Mutating a minibinder against a bacterial four-helix bundle protein

Target: MTELELKERFKKFSIRIIKMVDSMPDTISGRAIGSQVVRSGTSPAANYRAACLGKSEKDFLNKLKMVEEELDETSHWLEVIMETGMLPENRVKPLYTECLELLKIIISSIVSTRKHLDCIK

Starting binder: MPDRPPLPPKVREALERLDARRAEAGKPPLSVLSYDEVLKRSGRSYVLVLEDEETEDHEVVTVPASEIASITKVSEDRLEVRFRSGGSLTFVKV

Here is the predicted structure of the unmutated complex.
């Protein structure tokens, strides 16, 4: 998977998160959780784009770790949304699955980048 | 005759992919896994990094928490993941 392809995948994920949040209940908890998941679910796209524009491989690695943290947080909020029943599970689960796939890709990129940095010492 | 306990299908398939790539490089099946940041949980799942130090190759696999029996730090540099299927993996910190 190329960097361009992954940037597009994160952008699409962000859009799906935004659309999901627009469907959440207009309650205290729906608004609070919606605010958290829209932030954590859209930040990966911005941070990955920033990683690709980074000035060093150490900066790239650091930004990838930020993406990993935001994807992990997003997966948590998606689980909470499903377990509370704020949205039907069949609406949320495909997005949760994609979140975990993106997390796997990012973890793989972190492993590869770390190994490359070790080689150029 | 196989005498290894069964691993979850996704874990077994990931190891098979690593071993296939090793065979293309003329290397025997993987006997040692390494870890540095092997286990990252994502909600109801664990993320395993199956790392081959000899080839610098790896596989990343997501395993539902329901498929894991225990995760035990066996020593300062060793971690054991036991699966409910009966199999286990031992990781060596690098």
């Amino acid at each position: 998977m190329t960097e361009l392809e992954l940037k597009e995948r994160f952008k699409k994920f962000s859009i799906r998160i935004i659309k999901m949040v627009d469907s959440m209940p207009d309650t205290i908890s729906g608004r609070a959780i919606g605010s958290q998941v829209v932030r954590s679910g859209t930040s990966p796209a911005a941070n990955y784009r920033a990683a690709c524009l980074g000035k060093s491989e150490k900066d790239f690695l650091n930004k990838l770790k930020m993406v990993e943290e935001e994807l992990d947080e997003t997966s948590h909020w998606l689980e909470v949304i499903m377990e509370t029943g704020m949205l039907p599970e069949n609406r949320v689960k495909p997005l949760y699955t994609e979140c975990l796939e993106l997390l796997k890709i990012i973890i793989s990129s972190i492993v590869s980048t770390r190994k490359h940095l070790d080689c150029i010492k | 005759m196989p005498d290894r306990p069964p691993l979850p299908p996704k874990v077994r398939e990931a190891l098979e992919r690593l071993d296939a790539r090793r065979a293309e490089a003329g290397k025997p099946p993987l006997s040692v896994l390494s870890y540095d940041e092997v286990l990252k949980r994502s909600g109801r799942s664990y993320v395993l990094v199956l790392e081959d130090e000899e080839t610098e190759d790896h596989e990343v696999v997501t395993v539902p928490a329901s498929e894991i029996a225990s995760i035990t730090k066996v020593s300062e540099d060793r971690l054991e993941v036991r699966f409910r299927s009966g199999g286990s993996l031992t990781f060596v910190k690098v």

The site lies on the target's helices, between E68 and K115. It includes acidic residues such as D72 and E79, nonpolar and aromatic ones such as Y96, L100 and I107, and basic ones such as K104 and R114. All structures and binding effects here are computed, not measured, and may be mistaken. Each step mutates the binder that is the running best, which is replaced only if the new design ranks better.

1. The starting binder has no reliable pose, so its H58, on strand 2, has no known partner. What does H58Y do? Result: The design ranks worse. Its placement stays uncertain, so contacts cannot explain the loss.

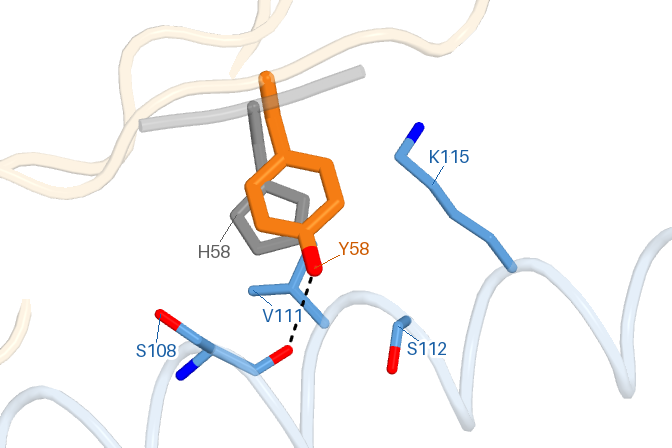
H58Y near target S108, V111, S112 and K115, with the old side chain gray, the new one orange and target residues blue. The close-ups each come from a single predicted structure, whose polar contacts are dashed; the text follows the consensus of the predictions, so the two can differ.

2. What if H58Y is paired with T62S, which removes a methyl group further along the same strand? Result: The predicted effect is negative. There is still no dependable pose to interpret.

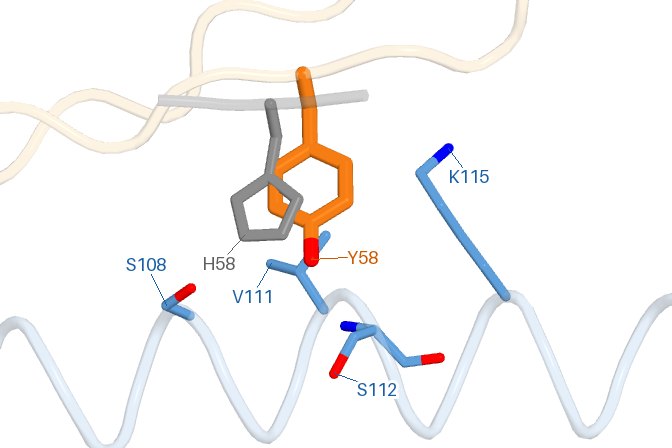
H58Y with target S108, V111, S112 and K115.

3. Binder E51, on strand 1, also has no assigned partner. How does E51F, an aromatic ring in place of a charge, fare? Result: It underperforms in silico. The binder remains unsettled, and the cause is unclear.

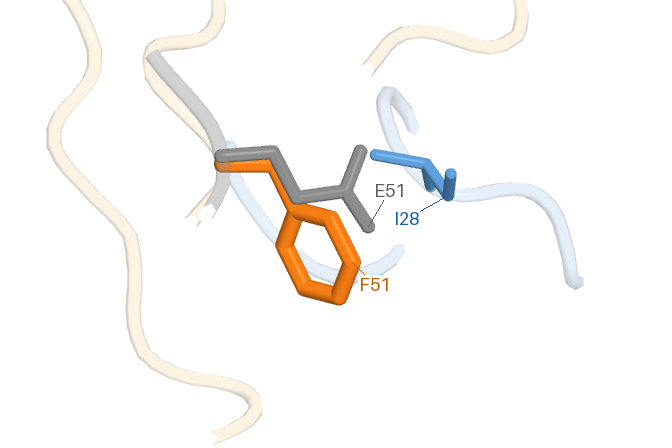
E51F near target I28, with the old binder overlaid on the new pose.

4. V47K adds a charge to strand 1, and V60L enlarges a side chain on strand 2. What follows in this still unplaced binder? Result: The pair ranks worse, again without a trustworthy pose. The starting sequence remains the running best.

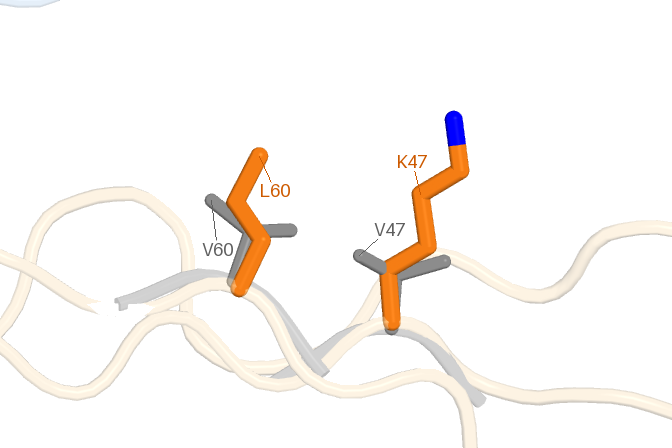
V60L and V47K, with the old binder overlaid on the new pose and no target residue close enough to draw.

5. In the binder's loops, D36S removes a charge and E56D shortens an acidic side chain. Neither old residue has a known contact. What happens? Result: Predicted affinity increases, and both mutations are kept. A pose emerges in which S36 grazes target R114 and D56 grazes target K115. Such light contacts hardly explain the gain, and neither mutation can be credited alone.

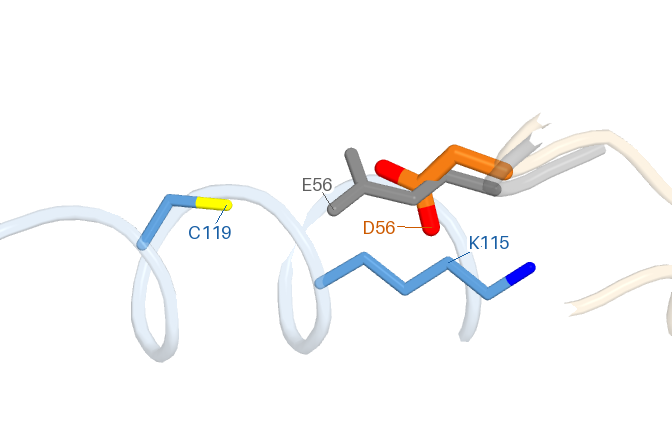
E56D with target K115 and C119.

6. Binder K10, in helix 1, makes no lasting contact with the target. What does reversing its charge with K10E do? Result: The design ranks better and becomes the running best. E10 has no stable partner either, and binder K40 stops packing on target E68. The contacts offer no explanation, though a longer-range attraction to the target's basic residues is possible.

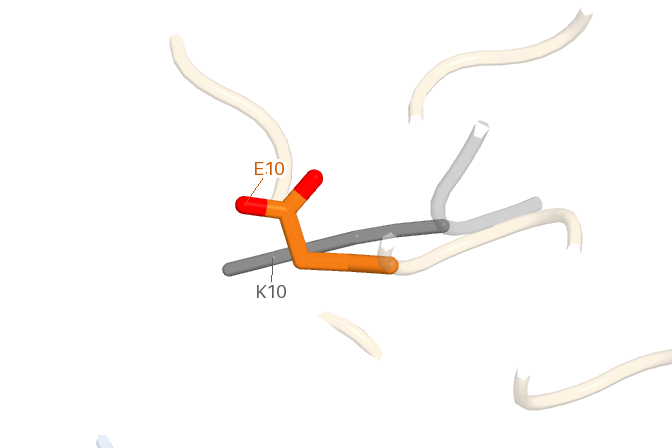
K10E, with no target residue near enough to draw.

7. Binder D56 brushes target K115, while V60 packs against target K104, I107 and S108. How do D56N and V60Q fare together? Result: Predicted affinity decreases. N56 still brushes K115, and Q60 hydrogen bonds to S108 and the K104 backbone. The pose shifts, however: binder R44 trades its backbone hydrogen bond to target E79 for a salt bridge, K40 loses its salt bridge to target E68, and H58 loses its bond to the S108 backbone. The new bonds may not repay that disruption.

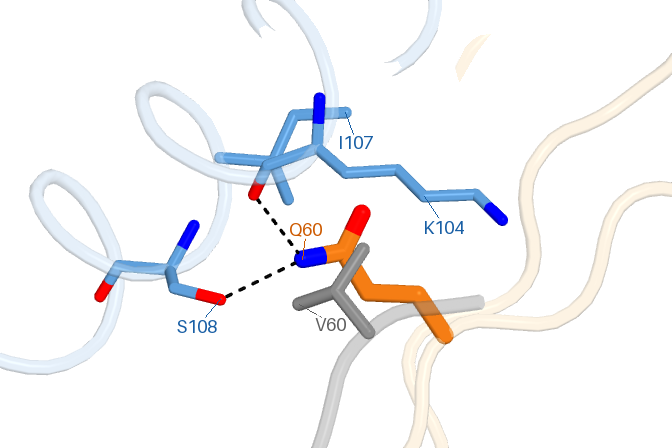
V60Q with target K104, I107 and S108.

8. Binder E51 forms a salt bridge with target K115. What is the effect of E51Q, similar in shape but uncharged? Result: A predicted loss. Q51 only skims V111 and K115, and packing lapses between binder H58 and target S112 and between binder T62 and target K104. The salt bridge probably helps seat the strands in this design.

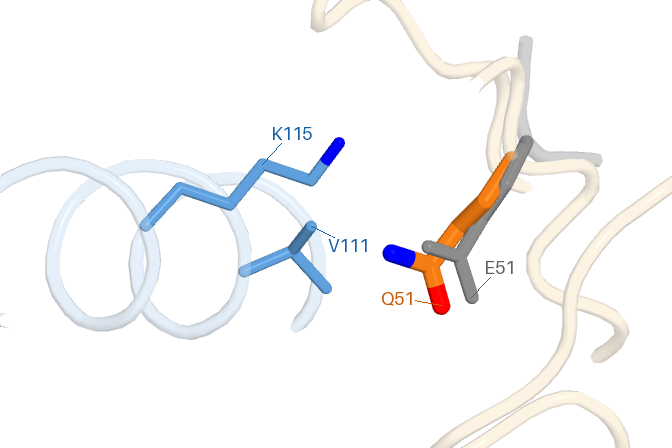
E51Q with target V111 and K115.

9. Binder K40, in a loop, makes a salt bridge to target E68. What does K40H do? Result: It ranks worse. H40 hydrogen bonds to E68 and packs on I107, but histidine is mostly neutral, and binder E37 now lies close to the like-charged E68. This acidic spot seems to prefer a full positive charge.

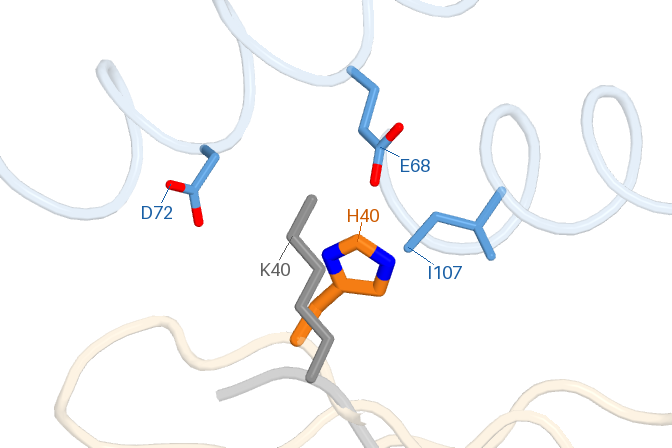
K40H with target E68, D72 and I107.

10. Binder V60 rests on target K104, I107 and S108, and T62 rests on K104. What comes of V60W with T62V? Result: The design ranks far worse and can no longer be placed with confidence. Tryptophan may be too bulky to lie against the helix, although losing the threonine hydroxyl could also matter.

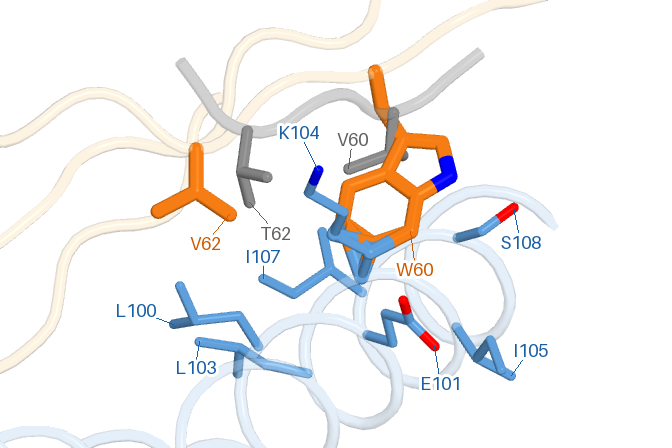
V60W and T62V facing the target helix from L100 to S108.

11. How does V60P alone affect that same patch of K104, I107 and S108? Result: It underperforms in silico. P60 still meets K104 and S108 but misses I107, and binder T62 comes off K104. Proline lacks a backbone NH and fits strands poorly, so it may distort this one.

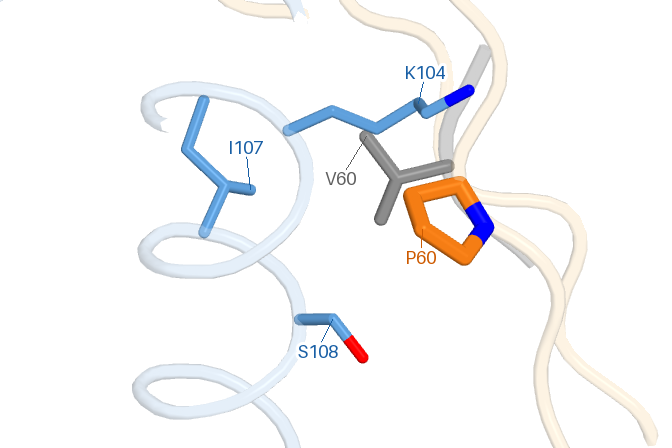
V60P with target K104, I107 and S108.

12. Binder R44, in a loop, makes salt bridges to target E83 and E89, packs on E79 and reaches it with a backbone hydrogen bond. D56 lightly touches target K115. What do R44Y and D56H do? Result: The predicted effect is negative. Y44 retains E79 and hydrogen bonds to E83 and Y96, while H56 packs and hydrogen bonds at K115. Yet the salt bridges vanish, as does packing by binder H58 on S112 and T62 on K104. The missing charge pairs are a plausible cost, though the mutations are not separated.

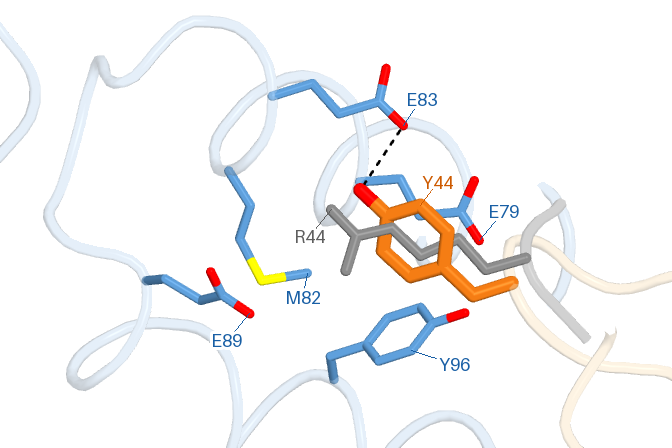
R44Y with target E79, M82, E83, E89 and Y96.

13. Binder S45, on strand 1, is just within reach of target Y96 and L100. What does S45D do? Result: It outperforms the running best in silico and is kept. D45 hydrogen bonds to Y96 and packs on L100. Binder R44 also settles onto Y96, and S36 bonds to target R114. Aspartate reaches farther than serine and is a good acceptor for a tyrosine hydroxyl, which likely explains the gain.

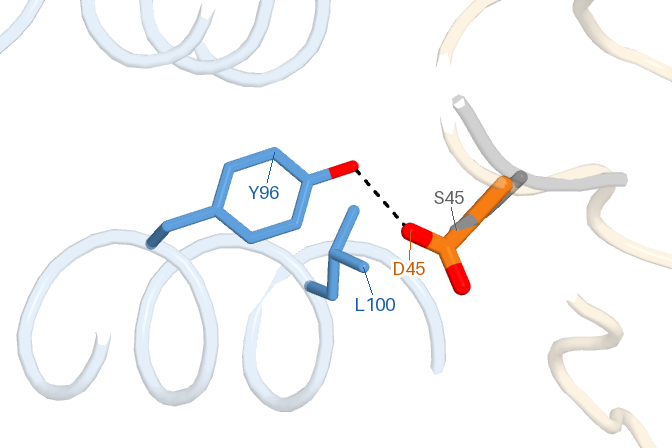
S45D with target Y96 and L100.

14. With D45 in place, binder E51 still pairs with target K115. How does E51Q fare now? Result: Predicted affinity decreases. Q51 makes only glancing contact with K115, and the recently gained S36–R114 and R44–Y96 contacts disappear. Removing the salt bridge again appears to loosen other parts of the interface.

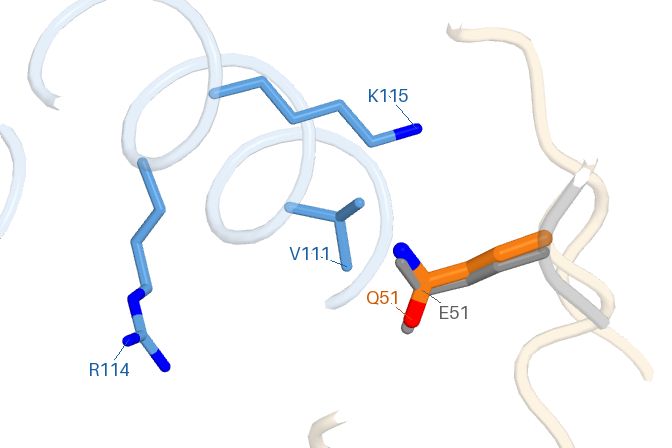
E51Q with target V111, R114 and K115.

15. In a binder loop, Y35 has no regular partner and S36 hydrogen bonds to target R114. What happens with Y35K and S36E? Result: A predicted gain, and both carry forward. Neither new residue holds a lasting target contact. Elsewhere, binder R41 packs on L100 and D45 adds a backbone hydrogen bond to Y96, while V47 leaves I107. The benefit may be indirect, through the way the loop sits.

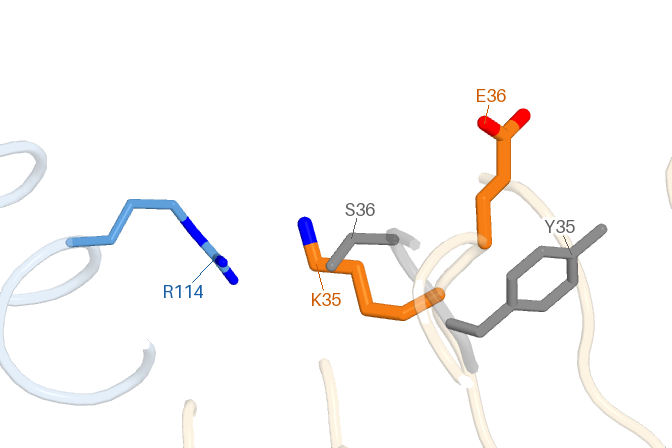
S36E and Y35K near target R114, with the old binder overlaid on the new pose.

16. Binder D45 hydrogen bonds to target Y96 through side chain and backbone, and packs on Y96 and L100. D56 skims target K115. What do D45G and D56Y do? Result: The design ranks far worse. Y56 packs on K115, but G45 holds nothing. The binder gains an R44 salt bridge to E83 and packing by V47 and V49, but loses K40 packing on I107, an R41 bond to S75 and a salt bridge that E10 has by now formed with K104. Given step 13, losing the grip on Y96 is the likelier cause, though Y56 may contribute.

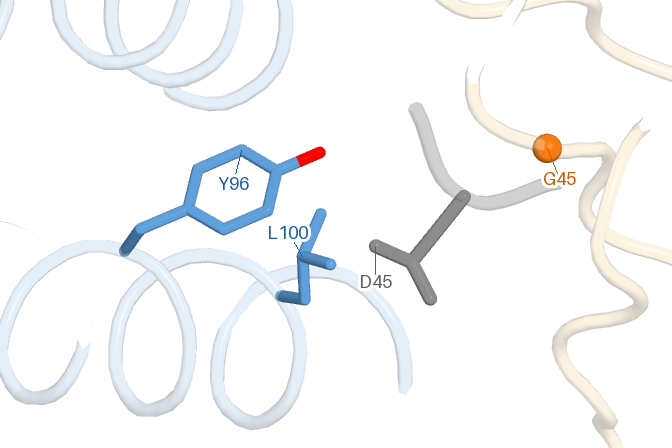
D45G with target Y96 and L100.

17. Binder R44 lies against target E79, M82 and Y96 and pairs with E89, close to the like-charged K93. T62 packs on target L100 and K104 and hydrogen bonds to the latter. What follows from R44A and T62E? Result: A large predicted loss, with no reliable pose left. Alanine can supply neither arginine's reach nor its charge, and glutamate may suit the L100 surface poorly. Either could be responsible.

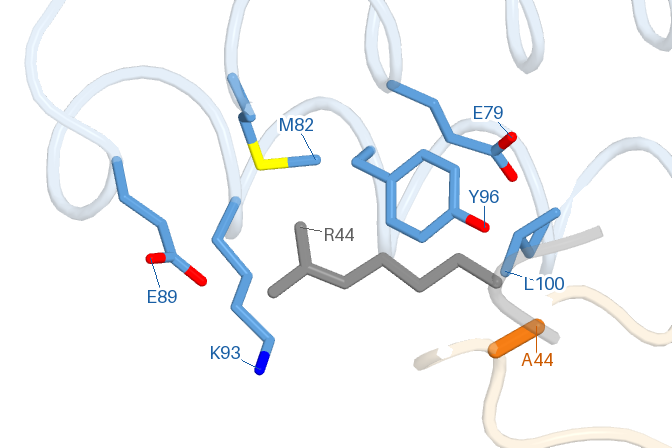
R44A with target E79, M82, E89, K93, Y96 and L100.

18. Binder E37, in a loop, just reaches target R114, and E51 now forms salt bridges with R114 and K115. How does E37D fare with E51Q? Result: The pair ranks better and is kept. D37 makes a salt bridge with R114, while Q51 only brushes V111 and K115. Since E51Q alone underperforms in earlier designs, D37 may be taking over the pairing with R114, but the background has also changed and E37D is not tested alone.

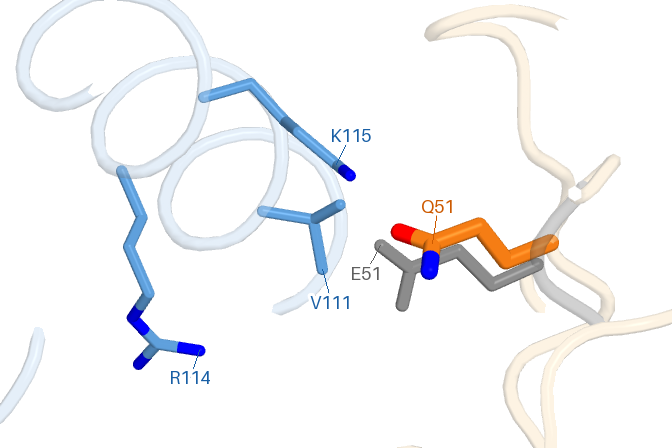
E51Q with target V111, R114 and K115.

19. Binder D37 pairs with target R114. What does the charge reversal D37K do? Result: Predicted affinity decreases sharply. K37 finds no stable partner. Binder E10 also loses its salt bridge to K104, R41 loses its hydrogen bond to Y96, and R44 moves away from K93. Replacing attraction to R114 with repulsion probably unsettles the wider interface.

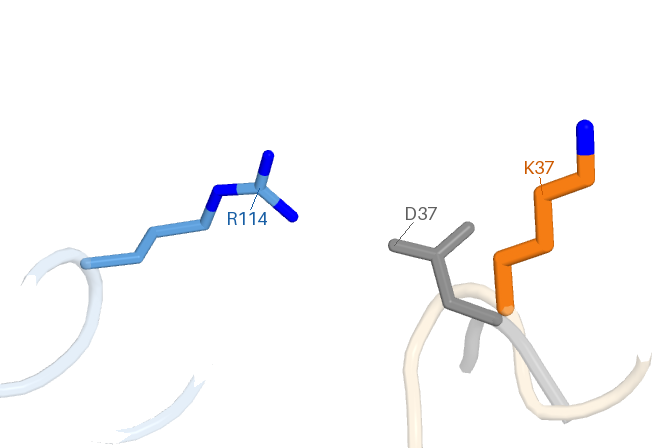
D37K with target R114.

The best design overall comes from step 18. It ranks far better than the start, has a confidently predicted interface, and carries K10E, Y35K, D36E (by way of serine), E37D, S45D, E51Q and E56D.

Final binder: MPDRPPLPPEVREALERLDARRAEAGKPPLSVLSKEDVLKRSGRDYVLVLQDEETDDHEVVTVPASEIASITKVSEDRLEVRFRSGGSLTFVKV

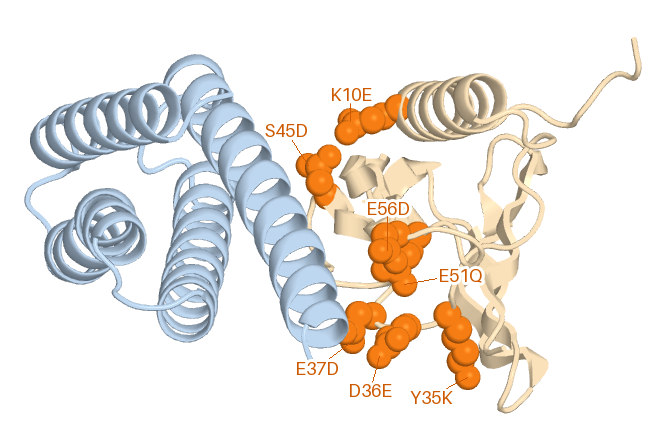
The final complex, with the target pale blue, the binder pale orange and side chains that differ from the start as orange spheres.

For this target, the predictions favor matching charges on both sides of a closely packed middle. The acidic side takes long, positive binder side chains: K40 for target E68, R41 for D72 and E79, and R44 for E89, with R44 also packing on E79, M82 and Y96. The basic side takes acids, notably binder D37 for target R114 and, in the final model, E10 for K104.

In the middle, the models favor a short hydrogen-bond acceptor, binder D45, against target Y96 and L100. Compact, branched V60 and T62 lie along the helix from L100 to S108, and H58 bonds to S108 and packs on V111.

The predictions argue against a positive charge at binder position 37, histidine at 40, proline at 60, and neutralizing E51 without another acid paired at the R114 and K115 patch. Bulk at 60 and trimming away the side chains at 44 or 45 also look costly, though that evidence comes from paired mutations. New hydrogen bonds do not ensure a predicted gain when existing salt bridges are lost along the way.